# Side-chain substitutions in a nanobody against glutathione S-transferase F8

The target is the C-terminal domain of chloroplastic glutathione S-transferase F8 from Arabidopsis thaliana.

Target sequence: CKKVKATTNVWLQVEGQQFDPNASKLAFERVFKGMFGMTTDPAAVQELEGKLQKVLDVYEARLAKSEFLAGDSFTLADLHHLPAIHYLLGTDSKVLFDSRPKVSEWIKKISARPAWAKVIDLQKQ

Starting nanobody, numbered sequentially along the chain: EVQLVESGGGLVQPGGSLRLSCAASGRTSSIHDMAWYRQAPGKGRELVAGILRFDLKFYADSVKGRFTISRDNAKNTLYLQMNSLRPEDTAVYYCVAVVRDDGRPLAPASGVTLYWGQGTLVTVSS

Folding the sequences together gives this model.
């Protein structure tokens, strides 16, 4: 469907331009730095959490009106969020997701999908 | 018991490109995350780029847009594609692997072991 493809492309761009830059840098501060003996920068965390909250507020509003980001069907626009979310759910930044009911429900649904389970299995090798 | 061997360093003119490789051997199934560090003469080591499970990638601001980290799990090899090289990129480049004692992907720094390669020299000469 032409409309579904166009909407999916919009949300893929939102993920790449708005979500990922902030979520990936936050994962760097909270997860990656610890693994390499570096010190988390609290000012960077505060700034990145602030930006990520604004993105997630948009997602909360969207997901109140749509089952998945791009519509009624699971798409790559949803799946592309899971790597950074996976890391962040193991940190104190988890509250950004848990405090937003529609985002939280969405994460549960997309995390349970076979596509994500396959990604997890391939990475465990 | 993880060994890391870097290769691909050399002399290159400003604006040129190099591709660094890091071959991992030993208990490679215990490697969760990898990174490239560099050490310029008279300076400490600094993070260049890192790659976590699920291909989540990080870059130092000074290399963003010019360097690309990647890996080939079938070959147990980490790569760093370096484009648009500048004299300030001159350094010994080190491959680093994170090995977790308990196998968990999201642990804090405690309970991890870092393995370092011997390094490969990159010289960018004008």
């Amino acid at each position: 469907c032409k409309k579904v493809k166009a909407t999916t492309n919009v949300w893929l761009q939102v993920e790449g331009q708005q979500f990922d830059p902030n979520a990936s840098k936050l994962a760097f501060e909270r997860v990656f730095k610890g693994m390499f003996g570096m010190t988390t920068d609290p000012a960077a965390v505060q700034e990145l959490e602030g930006k990520l909250q604004k993105v997630l507020d948009v997602y909360e509003a969207r997901l109140a009106k749509s089952e998945f980001l791009a519509g009624d069907s699971f798409t790559l626009a949803d799946l592309h969020h899971l790597p950074a979310i996976h890391y962040l759910l193991g940190t104190d930044s988890k509250v950004l997701f848990d405090s937003r009911p529609k985002v939280s429900e969405w994460i549960k649904k997309i995390s349970a999908r076979p596509a994500w389970a396959k990604v997890i299995d391939l990475q465990k090798q | 018991e993880v060994q890391l061997v870097e290769s691909g360093g050399g002399l290159v003119q400003p604006g040129g490109s190099l591709r660094l490789s890091c071959a991992a051997s030993g208990r490679t199934s215990s490697i969760h995350d990898m990174a490239w560090y560099r050490q310029a003469p008279g300076k400490g080591r600094e993070l260049v780029a890192g790659i976590l499970r699920f291909d989540l990638k990080f870059y130092a601001d000074s290399v963003k847009g010019r360097f690309t980290i990647s890996r080939d799990n079938a070959k147990n090899t980490l790569y760093l594609q370096m484009n648009s090289l500048r004299p300030e990129d001159t350094a010994v480049y080190y491959c680093v692997a994170v090995v977790r004692d308990d196998g968990r992907p999201l642990a804090p720094a405690s309970g991890v072991t870092l393995y370092w390669g011997q390094g490969t020299l990159v010289t960018v000469s004008s």

Every structure and every effect on binding described here comes from computation rather than experiment.

## Mutant 1: position 58

Once phenylalanine 58 to tryptophan is introduced in CDR2, the predicted interaction weakens sharply. Phe58 lies against the target's helical residues Ser24, Ala27, Phe28 and Phe32, whereas the tryptophan mutant cannot be placed reliably on the target. The larger double ring probably does not fit this site. The starting design remains the template, the best design so far and the basis for the next mutant.

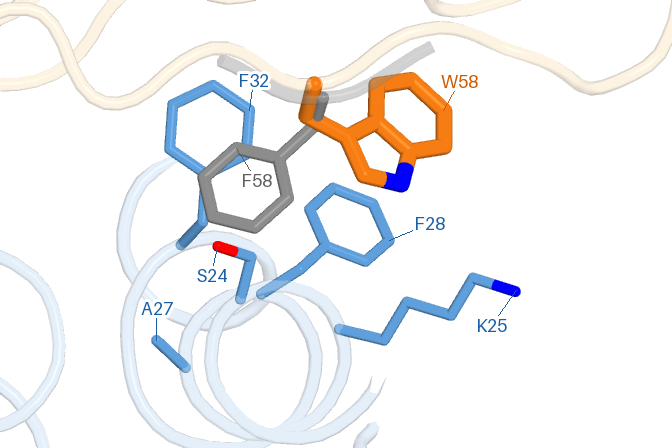
Phenylalanine 58 to tryptophan, with the old side chain gray, the new one orange, and target Ser24, Lys25, Ala27, Phe28 and Phe32 blue. Throughout, dashed lines are the polar contacts of just the one model drawn; the discussion ignores those that don't recur across predictions.

## Mutant 2: position 106

The leucine 106 to proline substitution in CDR3 is predicted to be roughly neutral for binding. Leu106 touches target His86 and Tyr87. Proline meets target Met35 instead, and its neighbor Pro105 reaches target Val31. The loop appears to exchange one set of contacts for another of similar worth, and the template is unchanged.

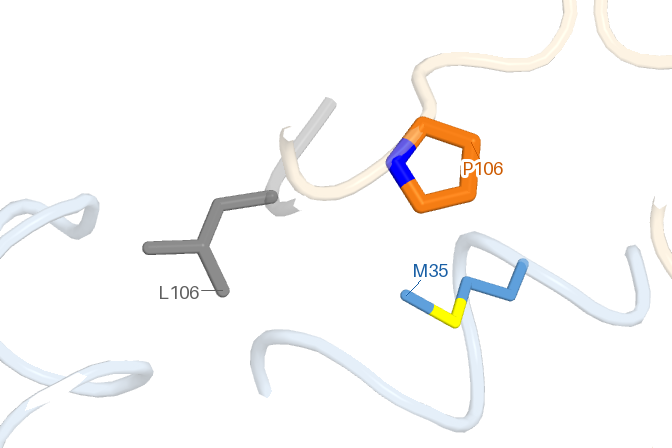
Leucine 106 to proline near target Met35, with the old binder superimposed on the new pose.

## Mutant 3: position 52

For leucine 52 to phenylalanine in CDR2, the computed change in binding is a decrease. Leu52 bridges target Phe32 and Tyr87, while the new ring keeps Phe32 but trades Tyr87 for Phe36. Binder Leu56 gains contact with Phe32, but binder Leu47 loses it, and Phe58 leaves target Ser24 and Ala27. The extra bulk seems to disturb neighboring packing, and Leu52 stays.

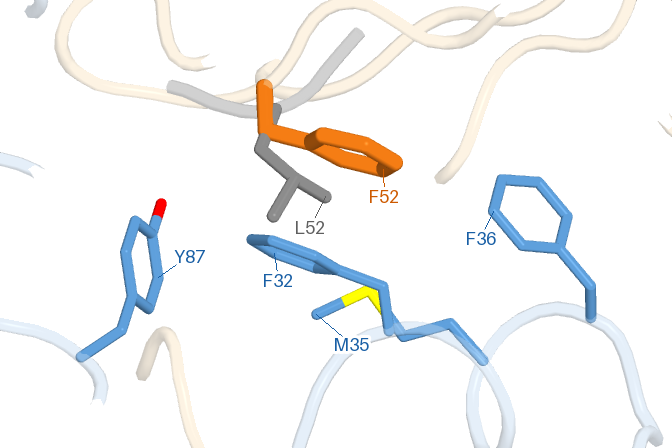
Leucine 52 to phenylalanine among target Phe32, Met35, Phe36 and Tyr87.

## Mutant 4: position 54

Against the target, phenylalanine 54 to leucine in CDR2 makes for a better predicted binder. Both side chains sit among target Pro83, His86, Trp116, Ile120 and Gln123. Leucine gives up Val119 and adds Tyr87, and its backbone hydrogen bond moves from Gln123 to Tyr87.

Elsewhere, binder Arg53 gains a hydrogen bond to target Gln123 and framework Leu47 reaches target Met38, although Phe58 loses target Ser24. A smaller, still hydrophobic side chain may let the loop settle more comfortably into this largely nonpolar pocket. The Leu54 mutant becomes the template.

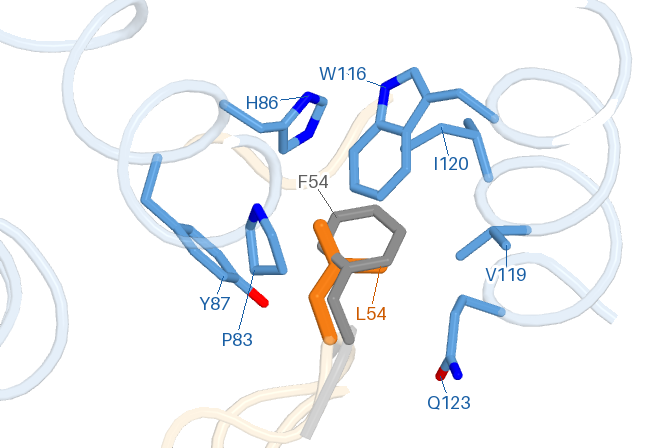
Phenylalanine 54 to leucine among target Pro83, His86, Tyr87, Trp116, Val119, Ile120 and Gln123.

## Mutant 5: position 96

If the binder acquires valine 96 to isoleucine in CDR3, the complex is expected to be much less stable. Either residue touches target Phe36, but with isoleucine the binder shifts. Its Arg53 loses the hydrogen bond to target Gln123, and its Val98 leaves target Met35. There is apparently little room here for even one more carbon, and the template keeps Val96.

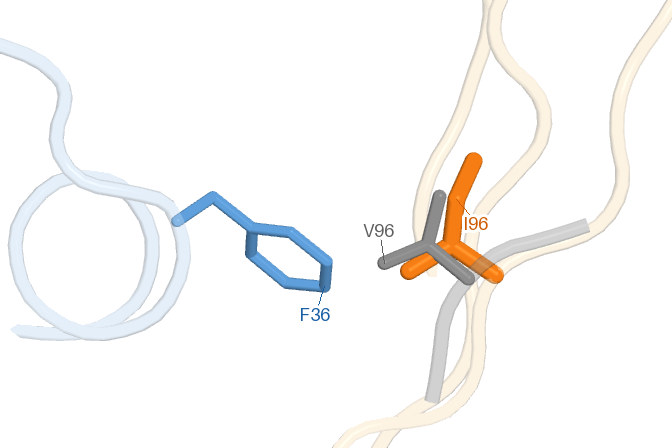
Valine 96 to isoleucine beside target Phe36.

## Mutant 6: position 58

Once phenylalanine 58 to tyrosine is introduced, the modelled interaction weakens greatly. The template's ring rests on target Ala27, Phe28 and Phe32, but the mutant yields no trustworthy arrangement of the complex. Tyrosine adds only a hydroxyl, which may lack either space or a hydrogen-bonding partner on this nonpolar surface. Phe58 is retained.

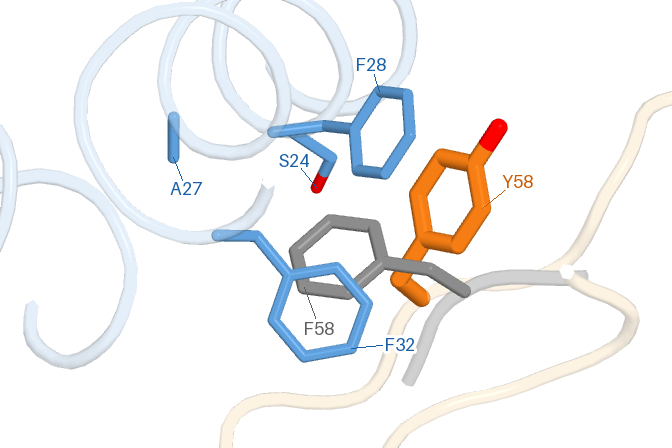
Phenylalanine 58 to tyrosine with target Ser24, Ala27, Phe28 and Phe32.

## Mutant 7: positions 98 and 106

Together, the CDR3 substitutions valine 98 to alanine and leucine 106 to isoleucine are predicted to help binding. Ala98 keeps target Phe36 but lets go of Met35, which binder Val112 now touches. Ile106 keeps target Tyr87 and exchanges His86 for Gly90. The loop may pack better as a whole, though neither substitution can be credited separately. Both enter the template.

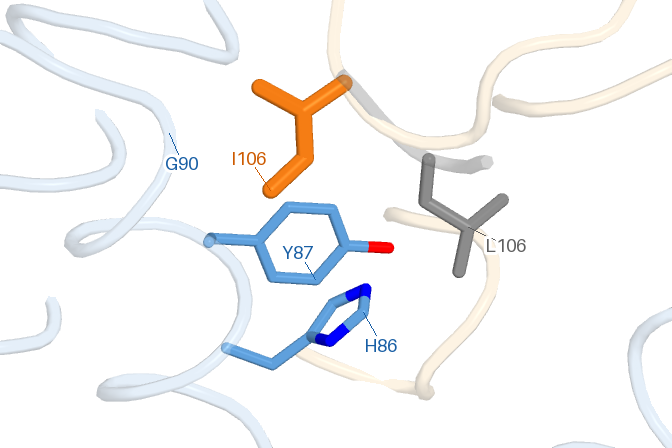
Leucine 106 to isoleucine beside target His86, Tyr87 and Gly90.

## Mutant 8: position 51

For isoleucine 51 to phenylalanine in CDR2, the prediction is a decrease in binding. Both residues only graze target Phe32, and binder Leu56 gains a contact with target Tyr87, so the contacts do not explain the decline. The rigid ring might be awkward to accommodate within the nanobody itself. Ile51 stays.

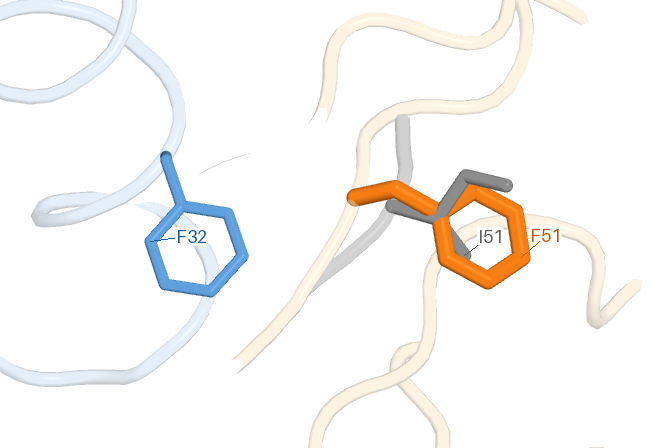
Isoleucine 51 to phenylalanine near target Phe32.

## Mutant 9: position 50

Glycine 50 to alanine in CDR2 makes for a far worse predicted binder. Glycine scarcely reaches target Phe32, whereas the new methyl group presses on it, as binder Ala35 now does. Meanwhile Leu47 loses target Met38 and Leu56 loses target Pro83. The absence of a side chain probably leaves room for Phe32, so an added contact can signal crowding. The template keeps Gly50.

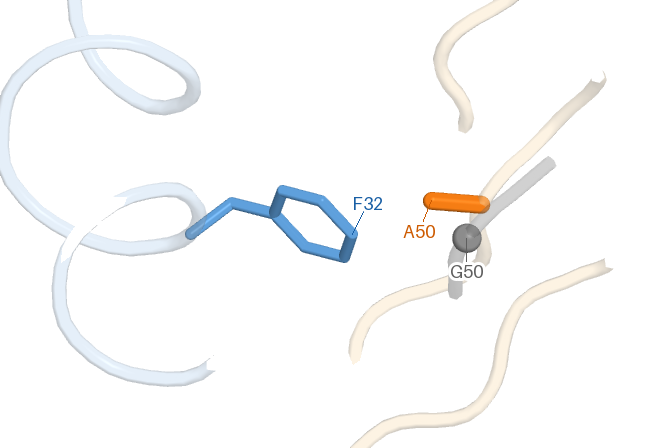
Glycine 50 to alanine beside target Phe32.

## Mutant 10: position 54

If the binder acquires leucine 54 to isoleucine, the complex is expected to be about as stable as before. Isoleucine preserves the backbone hydrogen bond to target Tyr87 and every pocket contact except Ile120. Binder Ala35 gains target Phe32, while Leu56 loses target Pro83. The pocket seems to accept either branching pattern at this size. Leu54 remains in the template.

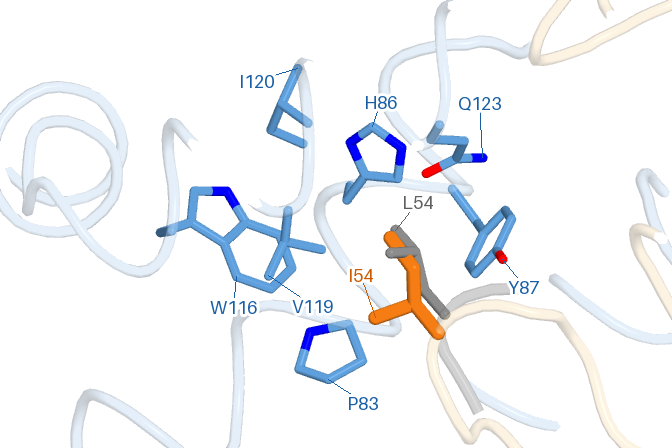
Leucine 54 to isoleucine among target Pro83, His86, Tyr87, Trp116, Ile120 and Gln123.

## Mutant 11: position 98

Once alanine 98 to tyrosine is introduced, the computed interaction weakens markedly. Alanine touches only target Phe36. Tyrosine also reaches Met35, and binder Leu56 gains target Tyr87, yet these additions do not account for the outcome. A plausible inference is that a large, polar-tipped ring fits poorly where small nonpolar residues are accepted. Ala98 is kept.

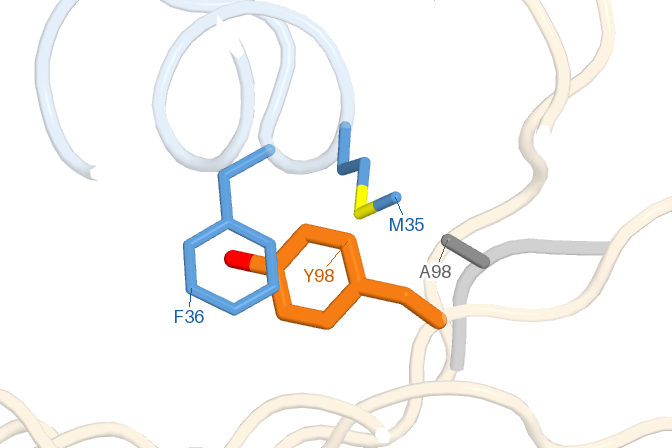
Alanine 98 to tyrosine beside target Met35 and Phe36.

## Mutant 12: position 104

The arginine 104 to aspartate substitution in CDR3 is essentially neutral for predicted binding. Neither side chain makes lasting contact with the target, which probably explains why even reversing the charge matters so little. The template retains Arg104.

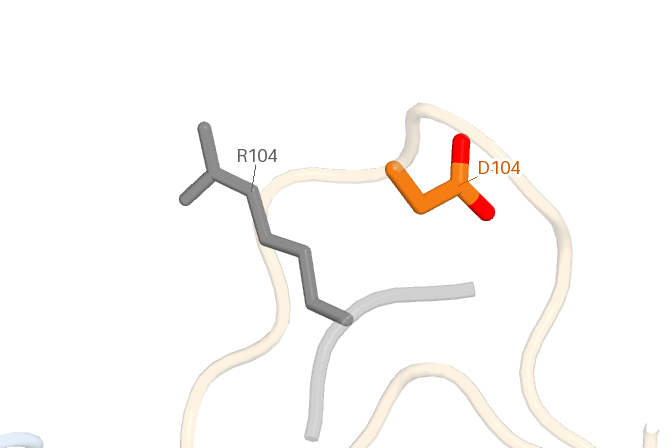
Arginine 104 to aspartate, with the old binder superimposed on the new pose and no target residue near enough to draw.

## Mutant 13: positions 54 and 106

For leucine 54 to glycine combined with isoleucine 106 to proline, the computed change in binding is a large decrease. Gly54 merely brushes the pocket that leucine fills and lacks its hydrogen bond to target Tyr87. Pro106 leaves target Tyr87 and Gly90 for Met35. Binder Leu56 gains Tyr87, and Leu47 loses target Met38.

The emptied pocket is the likelier cause, since Pro106 is tolerated in mutant 2, but that template differs and the two effects are not separated here. Neither substitution is kept.

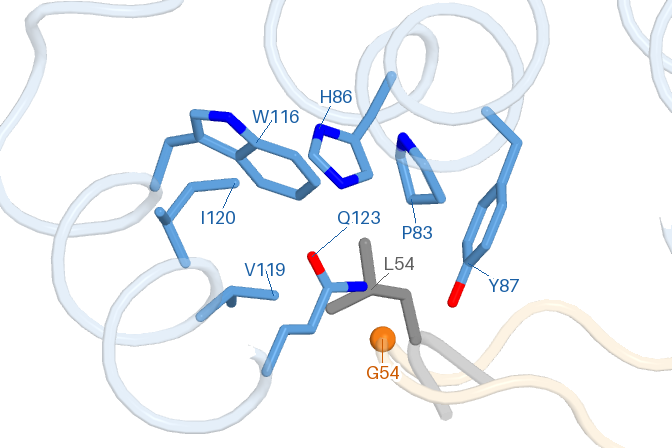
Leucine 54 to glycine among target Pro83, His86, Tyr87, Trp116, Val119, Ile120 and Gln123.

## Mutant 14: position 109

Alanine 109 to threonine in CDR3 makes for a binder of much the same predicted strength. Both residues just skim target Gly34, and binder Asp33 loses its contact with target Met35 at no evident cost. This peripheral position seems to have room for a slightly larger, polar side chain. The template keeps Ala109.

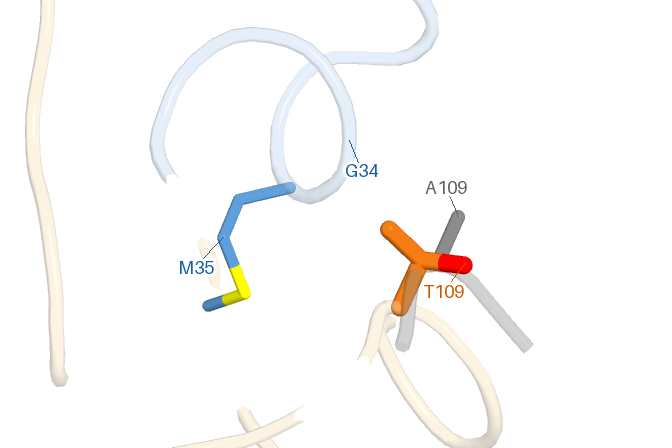
Alanine 109 to threonine near target Gly34 and Met35.

## Mutant 15: positions 53 and 54

If the binder acquires both arginine 53 to proline and leucine 54 to phenylalanine, the complex is expected to be far less stable. Pro53 keeps the backbone hydrogen bond to target Tyr87 and leans on that residue, but lacks arginine's bond to the backbone of target Gln123. Phe54 regains target Val119 and moves its own backbone bond to Gln123, while binder Leu56 trades target Ala84 for Tyr87.

Mutant 4 already favors leucine over phenylalanine. Proline may add to the penalty by removing a hydrogen bond and restricting the loop, although it is not tested alone. The template is unchanged.

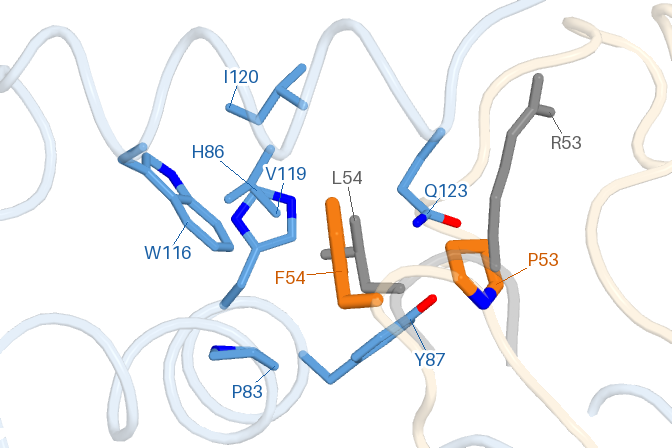
Arginine 53 to proline and leucine 54 to phenylalanine with target Pro83, His86, Tyr87, Trp116, Val119, Ile120 and Gln123.

## Mutant 16: position 51

Once isoleucine 51 to methionine is introduced, the predicted interaction persists largely unaltered. Methionine, like isoleucine, hardly meets target Phe32. Binder Ala35, Leu52 and Ala98 gain target Phe32, Val31 and Met35 respectively, without clear benefit. A flexible chain may fit where the ring of mutant 8 does not. Ile51 stays in the template.

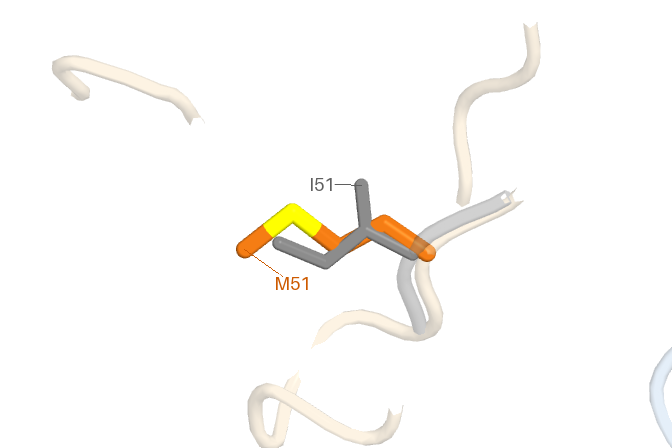
Isoleucine 51 to methionine, with no target residue close enough to show.

## Mutant 17: position 54

The leucine 54 to threonine substitution is predicted to hurt binding severely. Of leucine's packing partners, threonine keeps only target Tyr87, and its backbone hydrogen bond switches to Gln123. Binder Leu47, Leu56 and Val112 also lose target Met38, Pro83 and Met35 respectively. Because isoleucine is tolerated, branching near the backbone is an unlikely cause; threonine is probably too short and polar. Leu54 is retained.

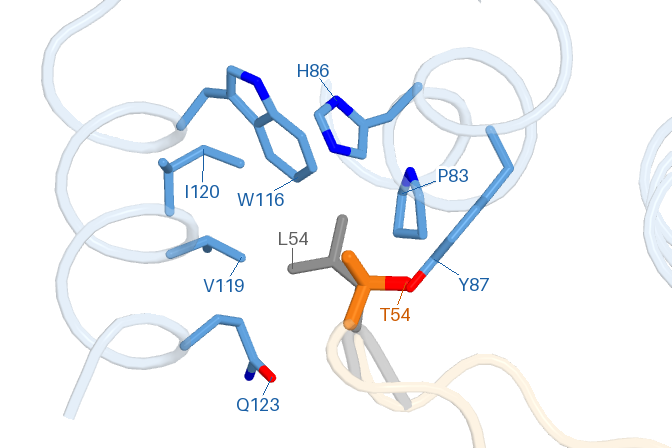
Leucine 54 to threonine among target Pro83, His86, Tyr87, Trp116, Ile120 and Gln123.

## Mutant 18: position 29

Against the target, serine 29 to proline in CDR1 makes for a better predicted binder. Serine grazes target Gln125, and proline has no persistent contact. Binder Leu52 gains target Met35 and Leu56 trades target Pro83 for Tyr87, while Asp33 loses target Phe36 and Leu54 loses its hydrogen bond to Tyr87.

These mixed changes do not explain the improvement. Proline may act indirectly, by holding CDR1 in a favorable shape. Pro29 joins the template.

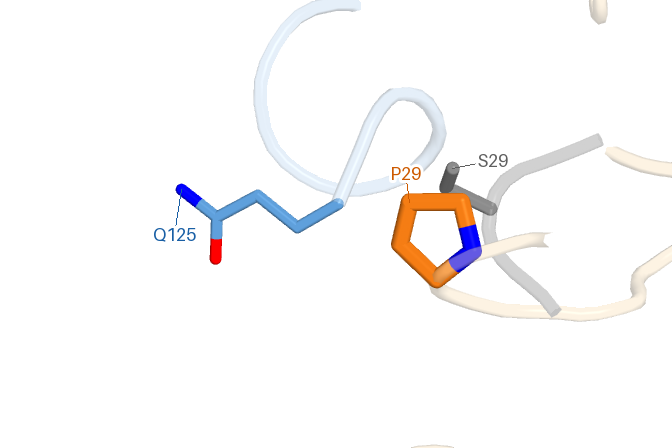
Serine 29 to proline near target Gln125.

## What the target asks of a binder

The best design is mutant 18, which carries serine 29 to proline, phenylalanine 54 to leucine, valine 98 to alanine and leucine 106 to isoleucine. It is predicted to bind far better than the starting design, and its interface is modelled with confidence.

Final sequence: EVQLVESGGGLVQPGGSLRLSCAASGRTPSIHDMAWYRQAPGKGRELVAGILRLDLKFYADSVKGRFTISRDNAKNTLYLQMNSLRPEDTAVYYCVAAVRDDGRPIAPASGVTLYWGQGTLVTVSS

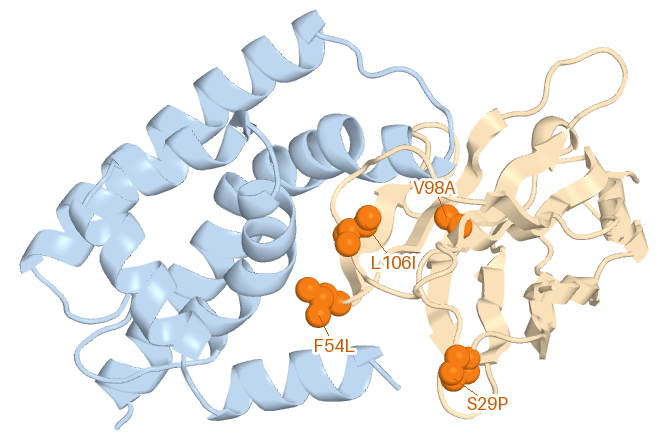
The final complex, with the target pale blue, the binder pale orange and side chains that differ from the start as orange spheres.

The predictions favor closely sized hydrophobic side chains on a mostly helical surface. CDR2 carries much of the interface. Position 54 does best with leucine or isoleucine in the target pocket around Pro83, His86 and Trp116, and position 58 with phenylalanine against target Ala27, Phe28 and Phe32. Leu52 spans target Phe32 and Tyr87, Arg53 supplies hydrogen bonds, and Leu56 and framework Leu47 extend the nonpolar contact.

Near target Phe32 and Phe36, the models prefer small binder residues: Gly50, Val96 and Ala98, the last favored together with Ile106. Proline is preferred at position 29, away from direct contact, while positions 104 and 109 tolerate the substitutions tried.

The predictions argue against extra bulk at binder positions 50, 52, 58, 96 and 98, phenylalanine at 51, and a short or polar residue at 54. On this surface, a good fit appears to matter more than additional contacts.